# Heavy-chain and light-chain swaps on an antibody against a SET domain-containing protein

The target is a SET domain-containing protein from Gammaproteobacteria, possibly one domain of it: MLLVAHYVDRSPIEGLGLYCARDLRAGEPVYRYDWRFVMVMSDAEVRALPEPMRESVLRYSFRGRGEARLTGAMYYCADDSRYMNHADQPSTLWIAERNEYVAARDLPAGSELTCDYRDFCEPEDCEFELR

The binder is an antibody Fv, numbered sequentially along each chain, and the first reference is: VH: QVQLVQSGAEVKKPGESLKISCKGSGYDLTYSWYGWVRQKPGKGLEWVGIIYIDDSFIRYSPSFQGLVTFSADKSSSTAYLQWSSLQASDTAIYYCARLQQGFGYTYIDVWGQGTTVTVSS VL: QSVLTQPPSASGTPGQRVTISCSGGSSNIGILGRNWYQQLPATAPKLLIYNANTRPSGVSDRFSGSKSGTSASLAISGLQSVDEADYFCAALLINGFEILFGGGTKLTVL

In silico complex, binder last:
Amino acid sequence: MLLVAHYVDRSPIEGLGLYCARDLRAGEPVYRYDWRFVMVMSDAEVRALPEPMRESVLRYSFRGRGEARLTGAMYYCADDSRYMNHADQPSTLWIAERNEYVAARDLPAGSELTCDYRDFCEPEDCEFELR
Amino acid sequence: QVQLVQSGAEVKKPGESLKISCKGSGYDLTYSWYGWVRQKPGKGLEWVGIIYIDDSFIRYSPSFQGLVTFSADKSSSTAYLQWSSLQASDTAIYYCARLQQGFGYTYIDVWGQGTTVTVSS
Amino acid sequence: QSVLTQPPSASGTPGQRVTISCSGGSSNIGILGRNWYQQLPATAPKLLIYNANTRPSGVSDRFSGSKSGTSASLAISGLQSVDEADYFCAALLINGFEILFGGGTKLTVL
């Protein structure tokens, strides 16, 4: 779940992006994993969804990495965190011991919140280009 | 470094109420999911349910719904397990547990030492 | 419902490698991860393996885990008398809050 004031807008990276609505300090928690706000679905459940919802799930979900990927499930963030784009030098960093993304540096209001998709996707599952 | 310290053993009669505690220490545990696990004498582990310390969001396992009550004190990082009317079948060791959660995983990373509850006439 | 099935007992001699199985039902797409807990006599359980194959800090590398589909295994190499304990596998149900425990395996070191 997102922990900071935010908004969704068009992104120069891809499609829609996530933006902070206030200044963030380096190390400030931005996102914390919470099972209540992450939908877990099988391939069969996703295929059974109405077309608009199926498109959204296929676009914004991920299969996880390592053990998480071995479950065969799809993970769909039920909040605006699903709009967080990938960056090689992201504005947020994963802190495994806390299950959080934190601000990688001081971020003025209007900064795009980005993460490294390799934190939760295997390289073969990532839809971004490494250019 | 996280520790869970539970209240001491309890000997009760059927029909009496009881509240046992689990105090967390070590790190900021405000945003921690706590769970309770029952182990009857000579038996395996049974999941009782989960509580979020920050907002006291609660879910019980279906077999425990209506049998126990969870509560928490956010300021002291303490979770509570409570019975309004104990039965002999509630005789067990009750463990508190801290959950680690992430995308596609949940596990108990810290266990309390257990609280032995004995309910007898 | 969802069930994790373990053999009720296992045994080995010191130095041997022992494997404990944990099988889920075929309909349990809602089993997330596979974890193992060791319960020594008269003690609280402790985490031994999480996410099928990961050891937390302080757990001996004699313990290893694996998973294939709905089946998981705990292996103990170089068996020692101190390994005599109950071993429980566990998974999270897809409802996000229930931990499903296996029935446990009592390991005897001969």

The structures and the effects described here are all computed by models, and no experiment has tested them.

## Heavy-chain Y52G

Problem: Y52 sits in CDR-H2. What happens when glycine replaces this large, polar aromatic residue?

Solution: The Y52G mutant is predicted to destabilize the complex, so the reference keeps Y52. The tyrosine lies only loosely against the target's M1, R32 and R36, and the model cannot place G52 with confidence. A likely reason is that glycine has no side chain with which to keep even these light contacts.

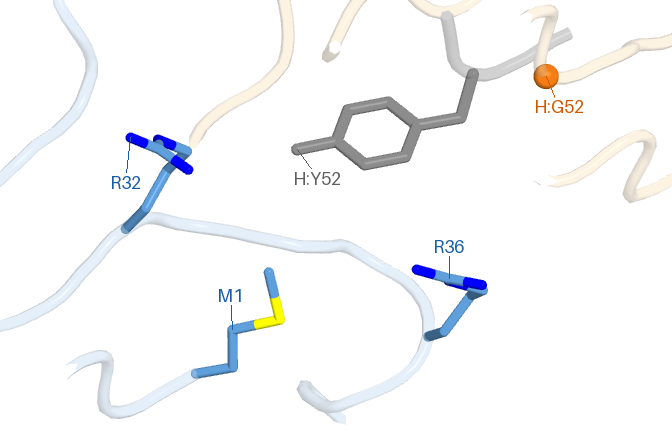
Close-up of heavy-chain Y52G, with the old side chain in gray, the new one in orange and target residues M1, R32 and R36 in blue. Here and below, any dashes link polar atoms that lie close in one sampled model; only those that persist from model to model count as bonds in the text.

## Heavy-chain G102L

Problem: G102 is in CDR-H3, where it has no side chain. How does the complex respond to leucine, which is bulky and greasy?

Solution: This mutant is predicted to destabilize the complex, and the swap is dropped. In the reference, the backbone of G102 hydrogen-bonds to the target's Y33. No reliable placement emerges for L102, so the fate of that bond is unclear. Leucine's added bulk may simply fit poorly here.

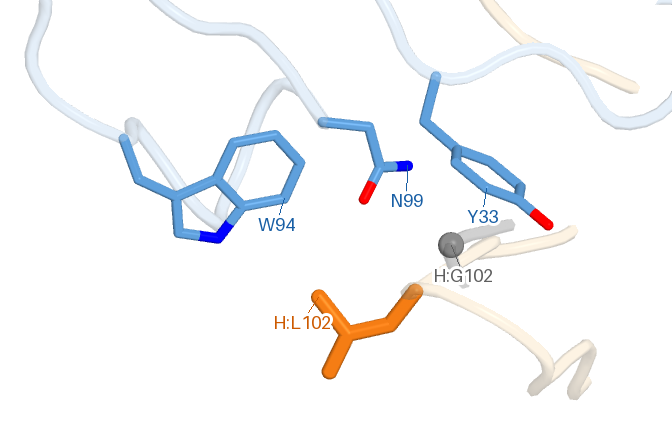
Close-up of heavy-chain G102L, with target residues Y33, W94 and N99.

## Light-chain G33H

Problem: G33 belongs to CDR-L1. What does histidine, a polar aromatic residue, do in its place?

Solution: The G33H mutant is predicted to stabilize the complex and becomes the new reference. G33 has slight contact with the target's E67 and T71; H33 also touches lightly, now at A68, T71 and Y75. Elsewhere, heavy-chain Q101 gains a hydrogen bond to the backbone of W35, and heavy-chain F103 packs against W94 and Y101. Histidine probably helps by offering a larger, polar surface, though its own contacts are too light to explain the whole gain.

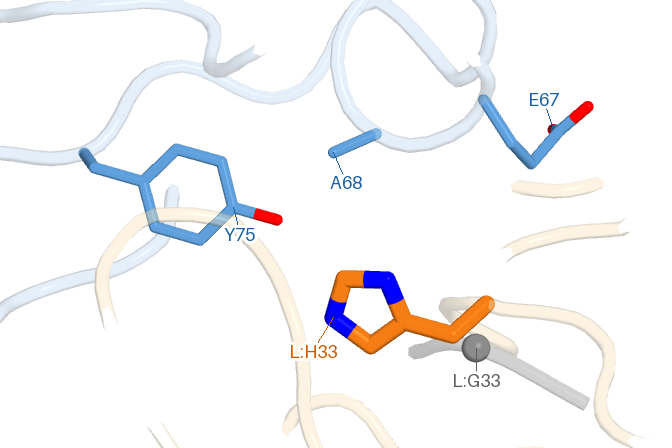
Close-up of light-chain G33H, with target residues E67, A68 and Y75.

## Light-chain I31L

Problem: I31 is also in CDR-L1. Does it matter if leucine, equally greasy and equal in size but differently branched, takes over?

Solution: Yes: the I31L mutant is predicted to stabilize the complex, and L31 joins H33 in the reference. Neither the isoleucine nor the leucine holds a steady contact with the target in this comparison, so the contacts leave the improvement unexplained.

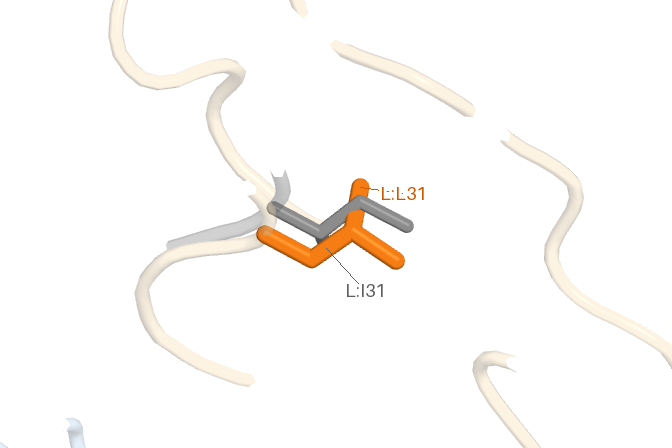
Close-up of light-chain I31L, where no target residue is close enough to be drawn.

## Heavy-chain D55E and light-chain I94G

Problem: This mutant joins two swaps, D55E/I94G. The first, in CDR-H2, keeps the negative charge but lengthens the side chain; the second, in CDR-L3, removes a greasy side chain. What is their joint effect?

Solution: Together they are predicted to destabilize the complex strongly, and both are reversed. In the reference, heavy-chain D55 forms a salt bridge with the target's R36, while light-chain I94 packs against V40. Neither replacement is placed confidently. Losing the greasy contact at V40 may contribute, but the pair cannot show which swap does more harm.

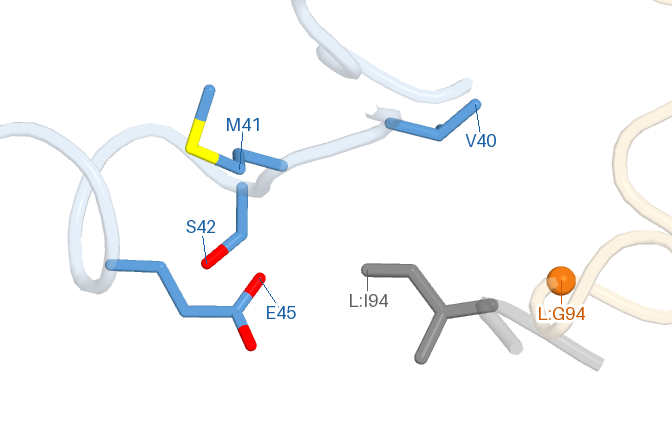
Close-up of light-chain I94G, with target residues V40, M41, S42 and E45.

## Light-chain F97A

Problem: F97 is an aromatic residue in CDR-L3. Can alanine, a mere stub by comparison, stand in for it?

Solution: The F97A mutant is predicted to destabilize the complex by a wide margin, so F97 stays. Both residues pack against the target's W35, but alanine offers far less surface, which is the likeliest reason. Heavy-chain Y105 gains a hydrogen bond to N99, while heavy-chain F103 loses its packing on Y101 and F120.

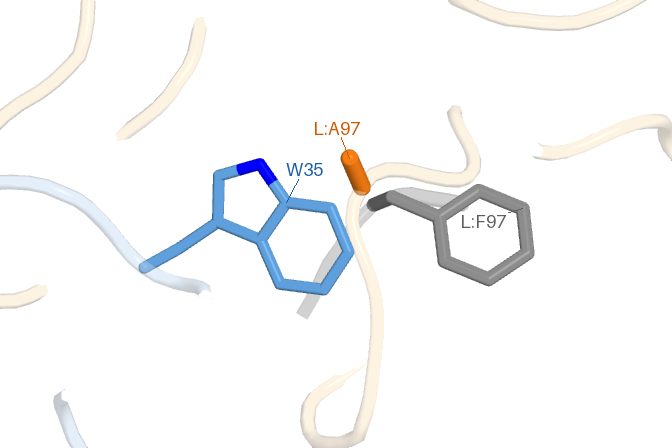
Close-up of light-chain F97A, with target residue W35.

## Light-chain A52G

Problem: A52, in CDR-L2, is already small. What changes when glycine trims away its methyl group?

Solution: The A52G mutant is predicted to leave stability about the same, and the reference keeps A52. Alanine packs against the target's E67, whereas G52 only grazes it. Two contacts appear elsewhere: heavy-chain Q100 hydrogen-bonds to the backbone of E97, and light-chain L32 packs against T71. These may offset the small loss.

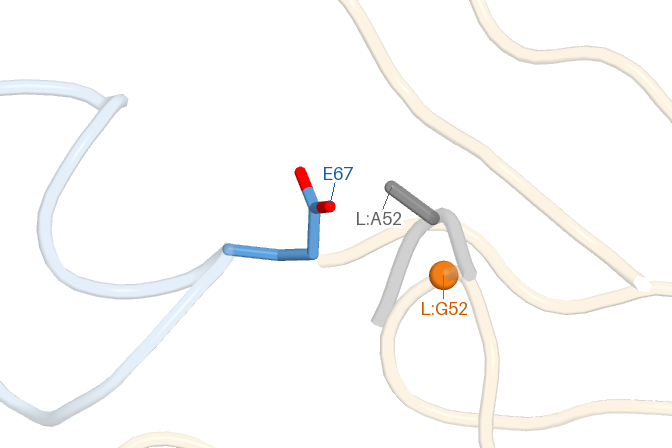
Close-up of light-chain A52G, with target residue E67.

## Heavy-chain F57W

Problem: F57 is in CDR-H2. Is a still larger aromatic residue, tryptophan, an improvement or a burden?

Solution: A burden, according to the model: the F57W mutant is predicted to destabilize the complex, and F57 is retained. Phenylalanine and tryptophan both pack against the target's W35 and R36, so the direct contacts survive. What disappears is the packing of neighboring heavy-chain R59 on W35, perhaps because the larger ring crowds it.

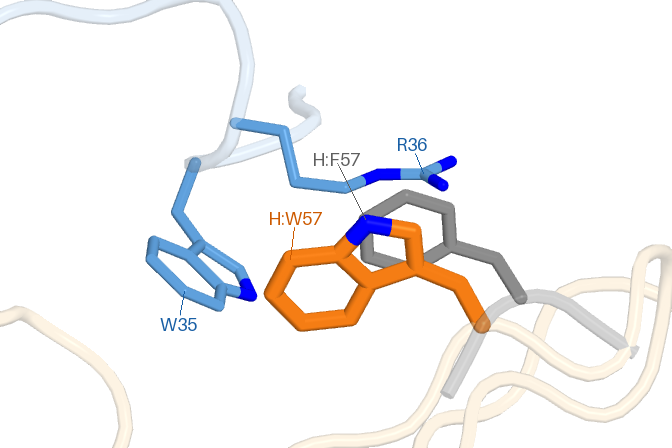
Close-up of heavy-chain F57W, with target residues W35 and R36.

## Heavy-chain W33F/D54E

Problem: In CDR-H1, W33F exchanges one aromatic residue for a smaller one. In CDR-H2, D54E lengthens an acidic side chain. What do they do together?

Solution: The double mutant is predicted to destabilize the complex strongly, and neither swap is kept. W33 packs against the target's W35 and R36; F33 does too, and adds D34. Position 54 has no steady target contact before or after. Around them, heavy-chain Y52, L99 and T106 gain packing, but F57 and R59 lose theirs on W35, and Q100 loses its hydrogen bond to N99. The smaller ring at 33 might underlie this rearrangement, but the two swaps are not separated.

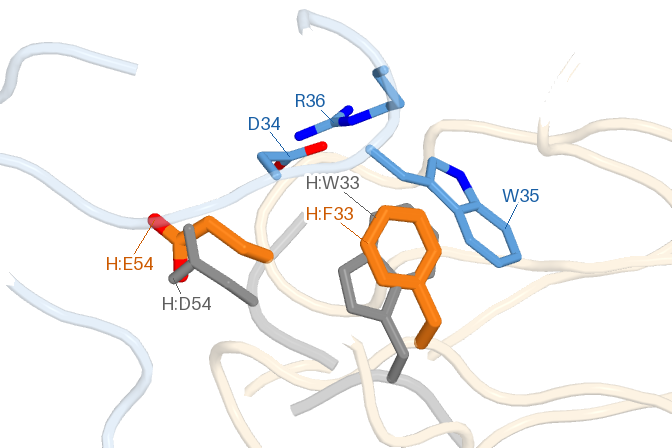
Close-up of heavy-chain W33F/D54E, with target residues D34, W35 and R36.

## Heavy-chain F103I

Problem: F103 is an aromatic residue in CDR-H3. What if isoleucine, greasy but smaller and without a ring, replaces it?

Solution: The F103I mutant is predicted to destabilize the complex by a large margin, so F103 returns. The phenylalanine packs against six target residues: Y31, Y33, F62, W94, Y101 and F120. I103 keeps Y33 and F62, adds Y75 and gives up the rest. Heavy-chain Q100 also loses its hydrogen bond to N99, and light-chain K67 its packing on E67. The smaller side chain's reduced reach is a reasonable explanation.

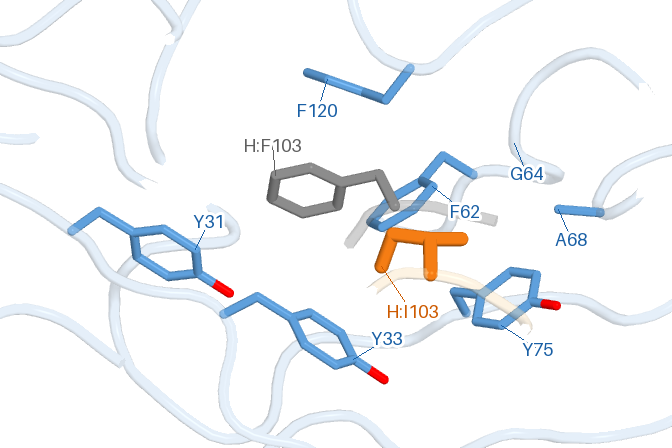
Close-up of heavy-chain F103I, with target residues Y31, Y33, F62, G64, A68, Y75 and F120.

## Light-chain A52Y

Problem: Back at A52 in CDR-L2, what follows if the side chain grows to a full tyrosine?

Solution: The A52Y mutant is predicted to destabilize the complex strongly, and A52 remains. Both residues pack against the target's E67, so the listed contacts do not account for the result. Since glycine makes little difference here, the trouble may lie in tyrosine's bulk.

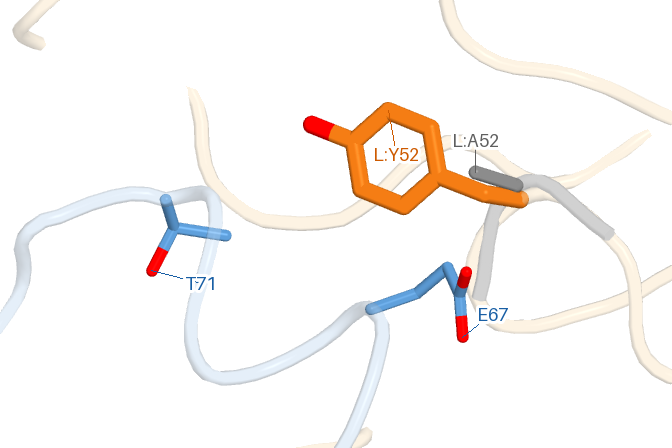
Close-up of light-chain A52Y, with target residues E67 and T71.

## Heavy-chain Y52F

Problem: At Y52 in CDR-H2, phenylalanine keeps the ring and removes only the hydroxyl. Is the ring enough?

Solution: Apparently not: the Y52F mutant is predicted to destabilize the complex, and the tyrosine is restored. Y52 lightly touches the target's R32 and R36, while F52 reaches only R36. Heavy-chain R59 also stops packing on W35. The missing polar group, close to two arginines, is a plausible cause.

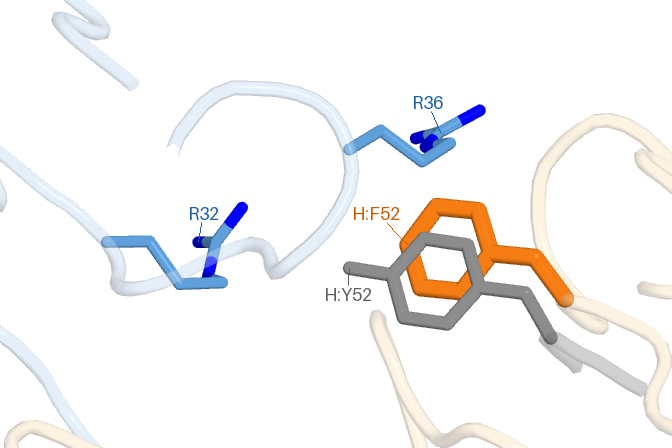
Close-up of heavy-chain Y52F, with target residues R32 and R36.

## Heavy-chain G102R

Problem: G102 in CDR-H3 is now replaced by arginine, which is long and positively charged. How does the complex take it?

Solution: Badly: the G102R mutant is predicted to destabilize the complex by a wide margin, and G102 is kept. The glycine sits lightly beside the target's Y33 and W94, and the model finds no dependable position for R102. As with leucine, size is the simplest suspect.

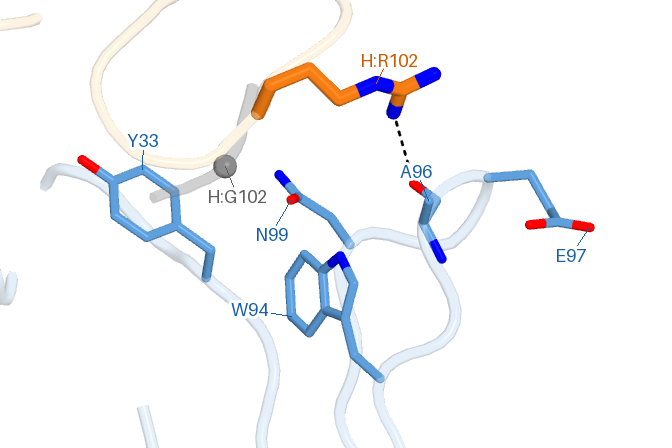
Close-up of heavy-chain G102R, with target residues Y33, W94, A96, E97 and N99.

## Heavy-chain Y31L/Y105A

Problem: Two tyrosines change at once, Y31 in CDR-H1 to leucine and Y105 in CDR-H3 to alanine. What does losing both cost?

Solution: The double mutant is predicted to destabilize the complex strongly, and both tyrosines are reinstated. L31 still packs against the target's R32, as Y31 does. Y105 lightly touches W94, A96 and N99, whereas A105 has no lasting contact. Packing is gained by heavy-chain Y52 and T106 and by light-chain L32, but heavy-chain F57 and R59 lose W35, and Q100 loses its hydrogen bond to N99. Less aromatic and polar surface may be to blame, with the share of each swap unknown.

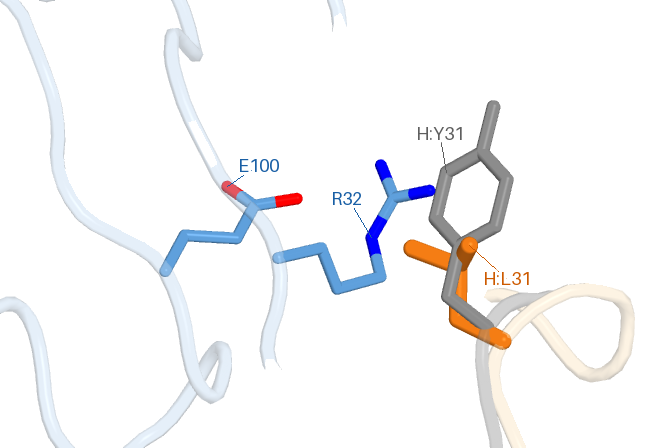
Close-up of heavy-chain Y31L, with target residues R32 and E100.

## Heavy-chain F103I/T106V

Problem: F103I is combined with T106V, a nearby CDR-H3 swap that trades a polar side chain for a greasy one of similar size. What does the pair do?

Solution: The F103I/T106V mutant is predicted to stabilize the complex, and both swaps enter the reference. I103 packs against the target's Y33, F62 and Y75, just as it does alone. T106 has no steady contact, but V106 packs against W35, a good match for a greasy side chain. The binder's pose also shifts: heavy-chain Y31 and Q101 gain hydrogen bonds to R32 and the backbone of Y33, and Y52 packs on R36, while F57 and R59 leave W35 and Q100 loses N99. F103I alone is unfavorable, so the gain depends on its pairing with T106V, whose solo effect is unknown.

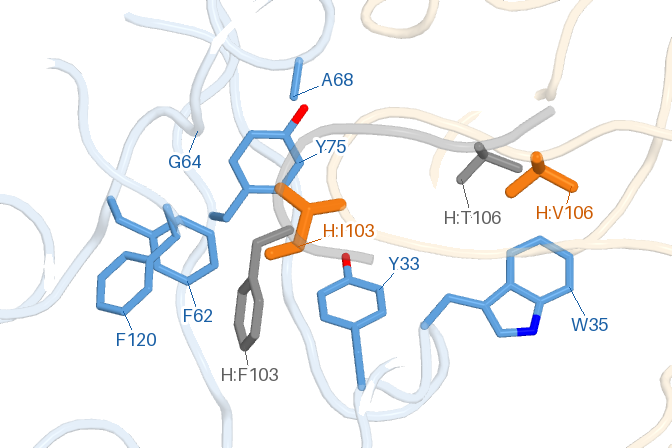
Close-up of heavy-chain F103I/T106V, with target residues Y33, W35, F62, G64, A68, Y75 and F120.

## Heavy-chain Y31R

Problem: Y31 in CDR-H1 gives way to arginine, so a positive charge replaces an aromatic ring. Which way does the balance tip?

Solution: Neither way: the Y31R mutant is predicted to leave stability about the same, and Y31 stays. The tyrosine hydrogen-bonds to the target's R32 and packs against it. R31 still packs there and forms a salt bridge with E100, but brings its charge close to R32 and R98. Attraction and repulsion may roughly cancel.

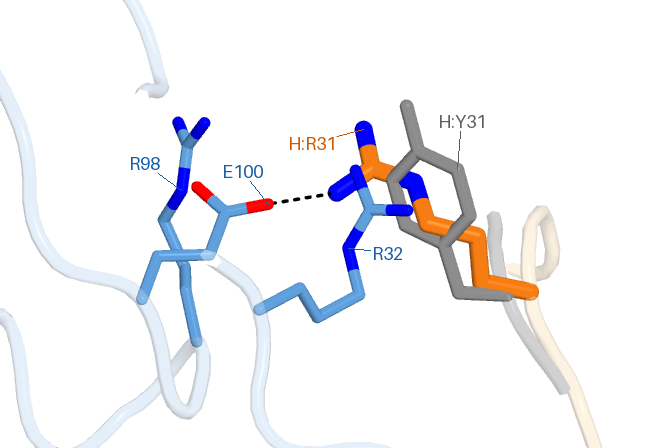
Close-up of heavy-chain Y31R, with target residues R32, R98 and E100.

## Heavy-chain F57Q and light-chain T54H

Problem: F57Q puts a polar side chain in CDR-H2, and T54H puts a larger one in CDR-L2. How does this double mutant fare?

Solution: It is predicted to destabilize the complex strongly, and both swaps are discarded. Heavy-chain F57 packs against the target's R36, and light-chain T54 lightly touches E67. Neither new residue has a trustworthy placement. Loss of the aromatic ring at 57 may matter, but the swaps are not tested apart.

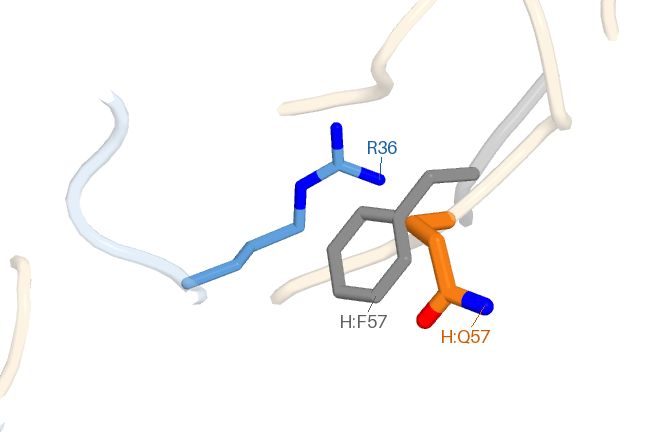
Close-up of heavy-chain F57Q, with target residue R36.

The overall best design carries light-chain G33H and I31L with heavy-chain F103I/T106V, and is predicted to be far more stable in complex than the starting design: VH: QVQLVQSGAEVKKPGESLKISCKGSGYDLTYSWYGWVRQKPGKGLEWVGIIYIDDSFIRYSPSFQGLVTFSADKSSSTAYLQWSSLQASDTAIYYCARLQQGIGYVYIDVWGQGTTVTVSS VL: QSVLTQPPSASGTPGQRVTISCSGGSSNIGLLHRNWYQQLPATAPKLLIYNANTRPSGVSDRFSGSKSGTSASLAISGLQSVDEADYFCAALLINGFEILFGGGTKLTVL

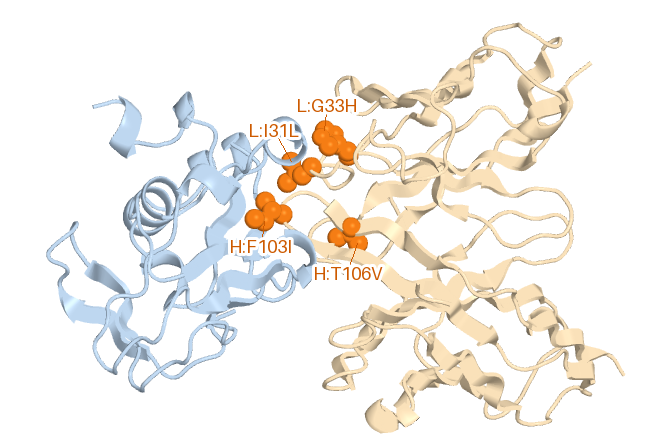
The whole final complex, with the target in pale blue, the binder in pale orange and the side chains that differ from the start as orange spheres.

## What does this target want from a binder?

The predictions favor a greasy, aromatic surface around the target's W35 and R36. Light-chain F97 should stay large, and heavy-chain F57 looks better as phenylalanine than as tryptophan; glutamine there fares badly, though only alongside T54H. Heavy-chain W33 and D55 also serve this patch, the latter through a salt bridge with R36, but their swaps are tested only in pairs. Heavy-chain Y52 is best left as tyrosine, since both phenylalanine and glycine are unfavorable.

In CDR-H3, position 102 favors glycine over leucine or arginine. Isoleucine at 103 is favored only together with valine at 106, which packs on W35; without that partner, phenylalanine is the better choice. Heavy-chain position 31 accepts tyrosine or arginine about equally.

On the light chain, the predictions favor histidine at 33, which in the final model packs on E67, L70 and T71 and hydrogen-bonds to the backbone of E67. Leucine is favored at 31, where it finally packs on V40, M41 and S42. Position 52 should remain small, because tyrosine is strongly unfavorable. I94 packs on V40 and is a sensible residue to keep, though its own contribution is never isolated.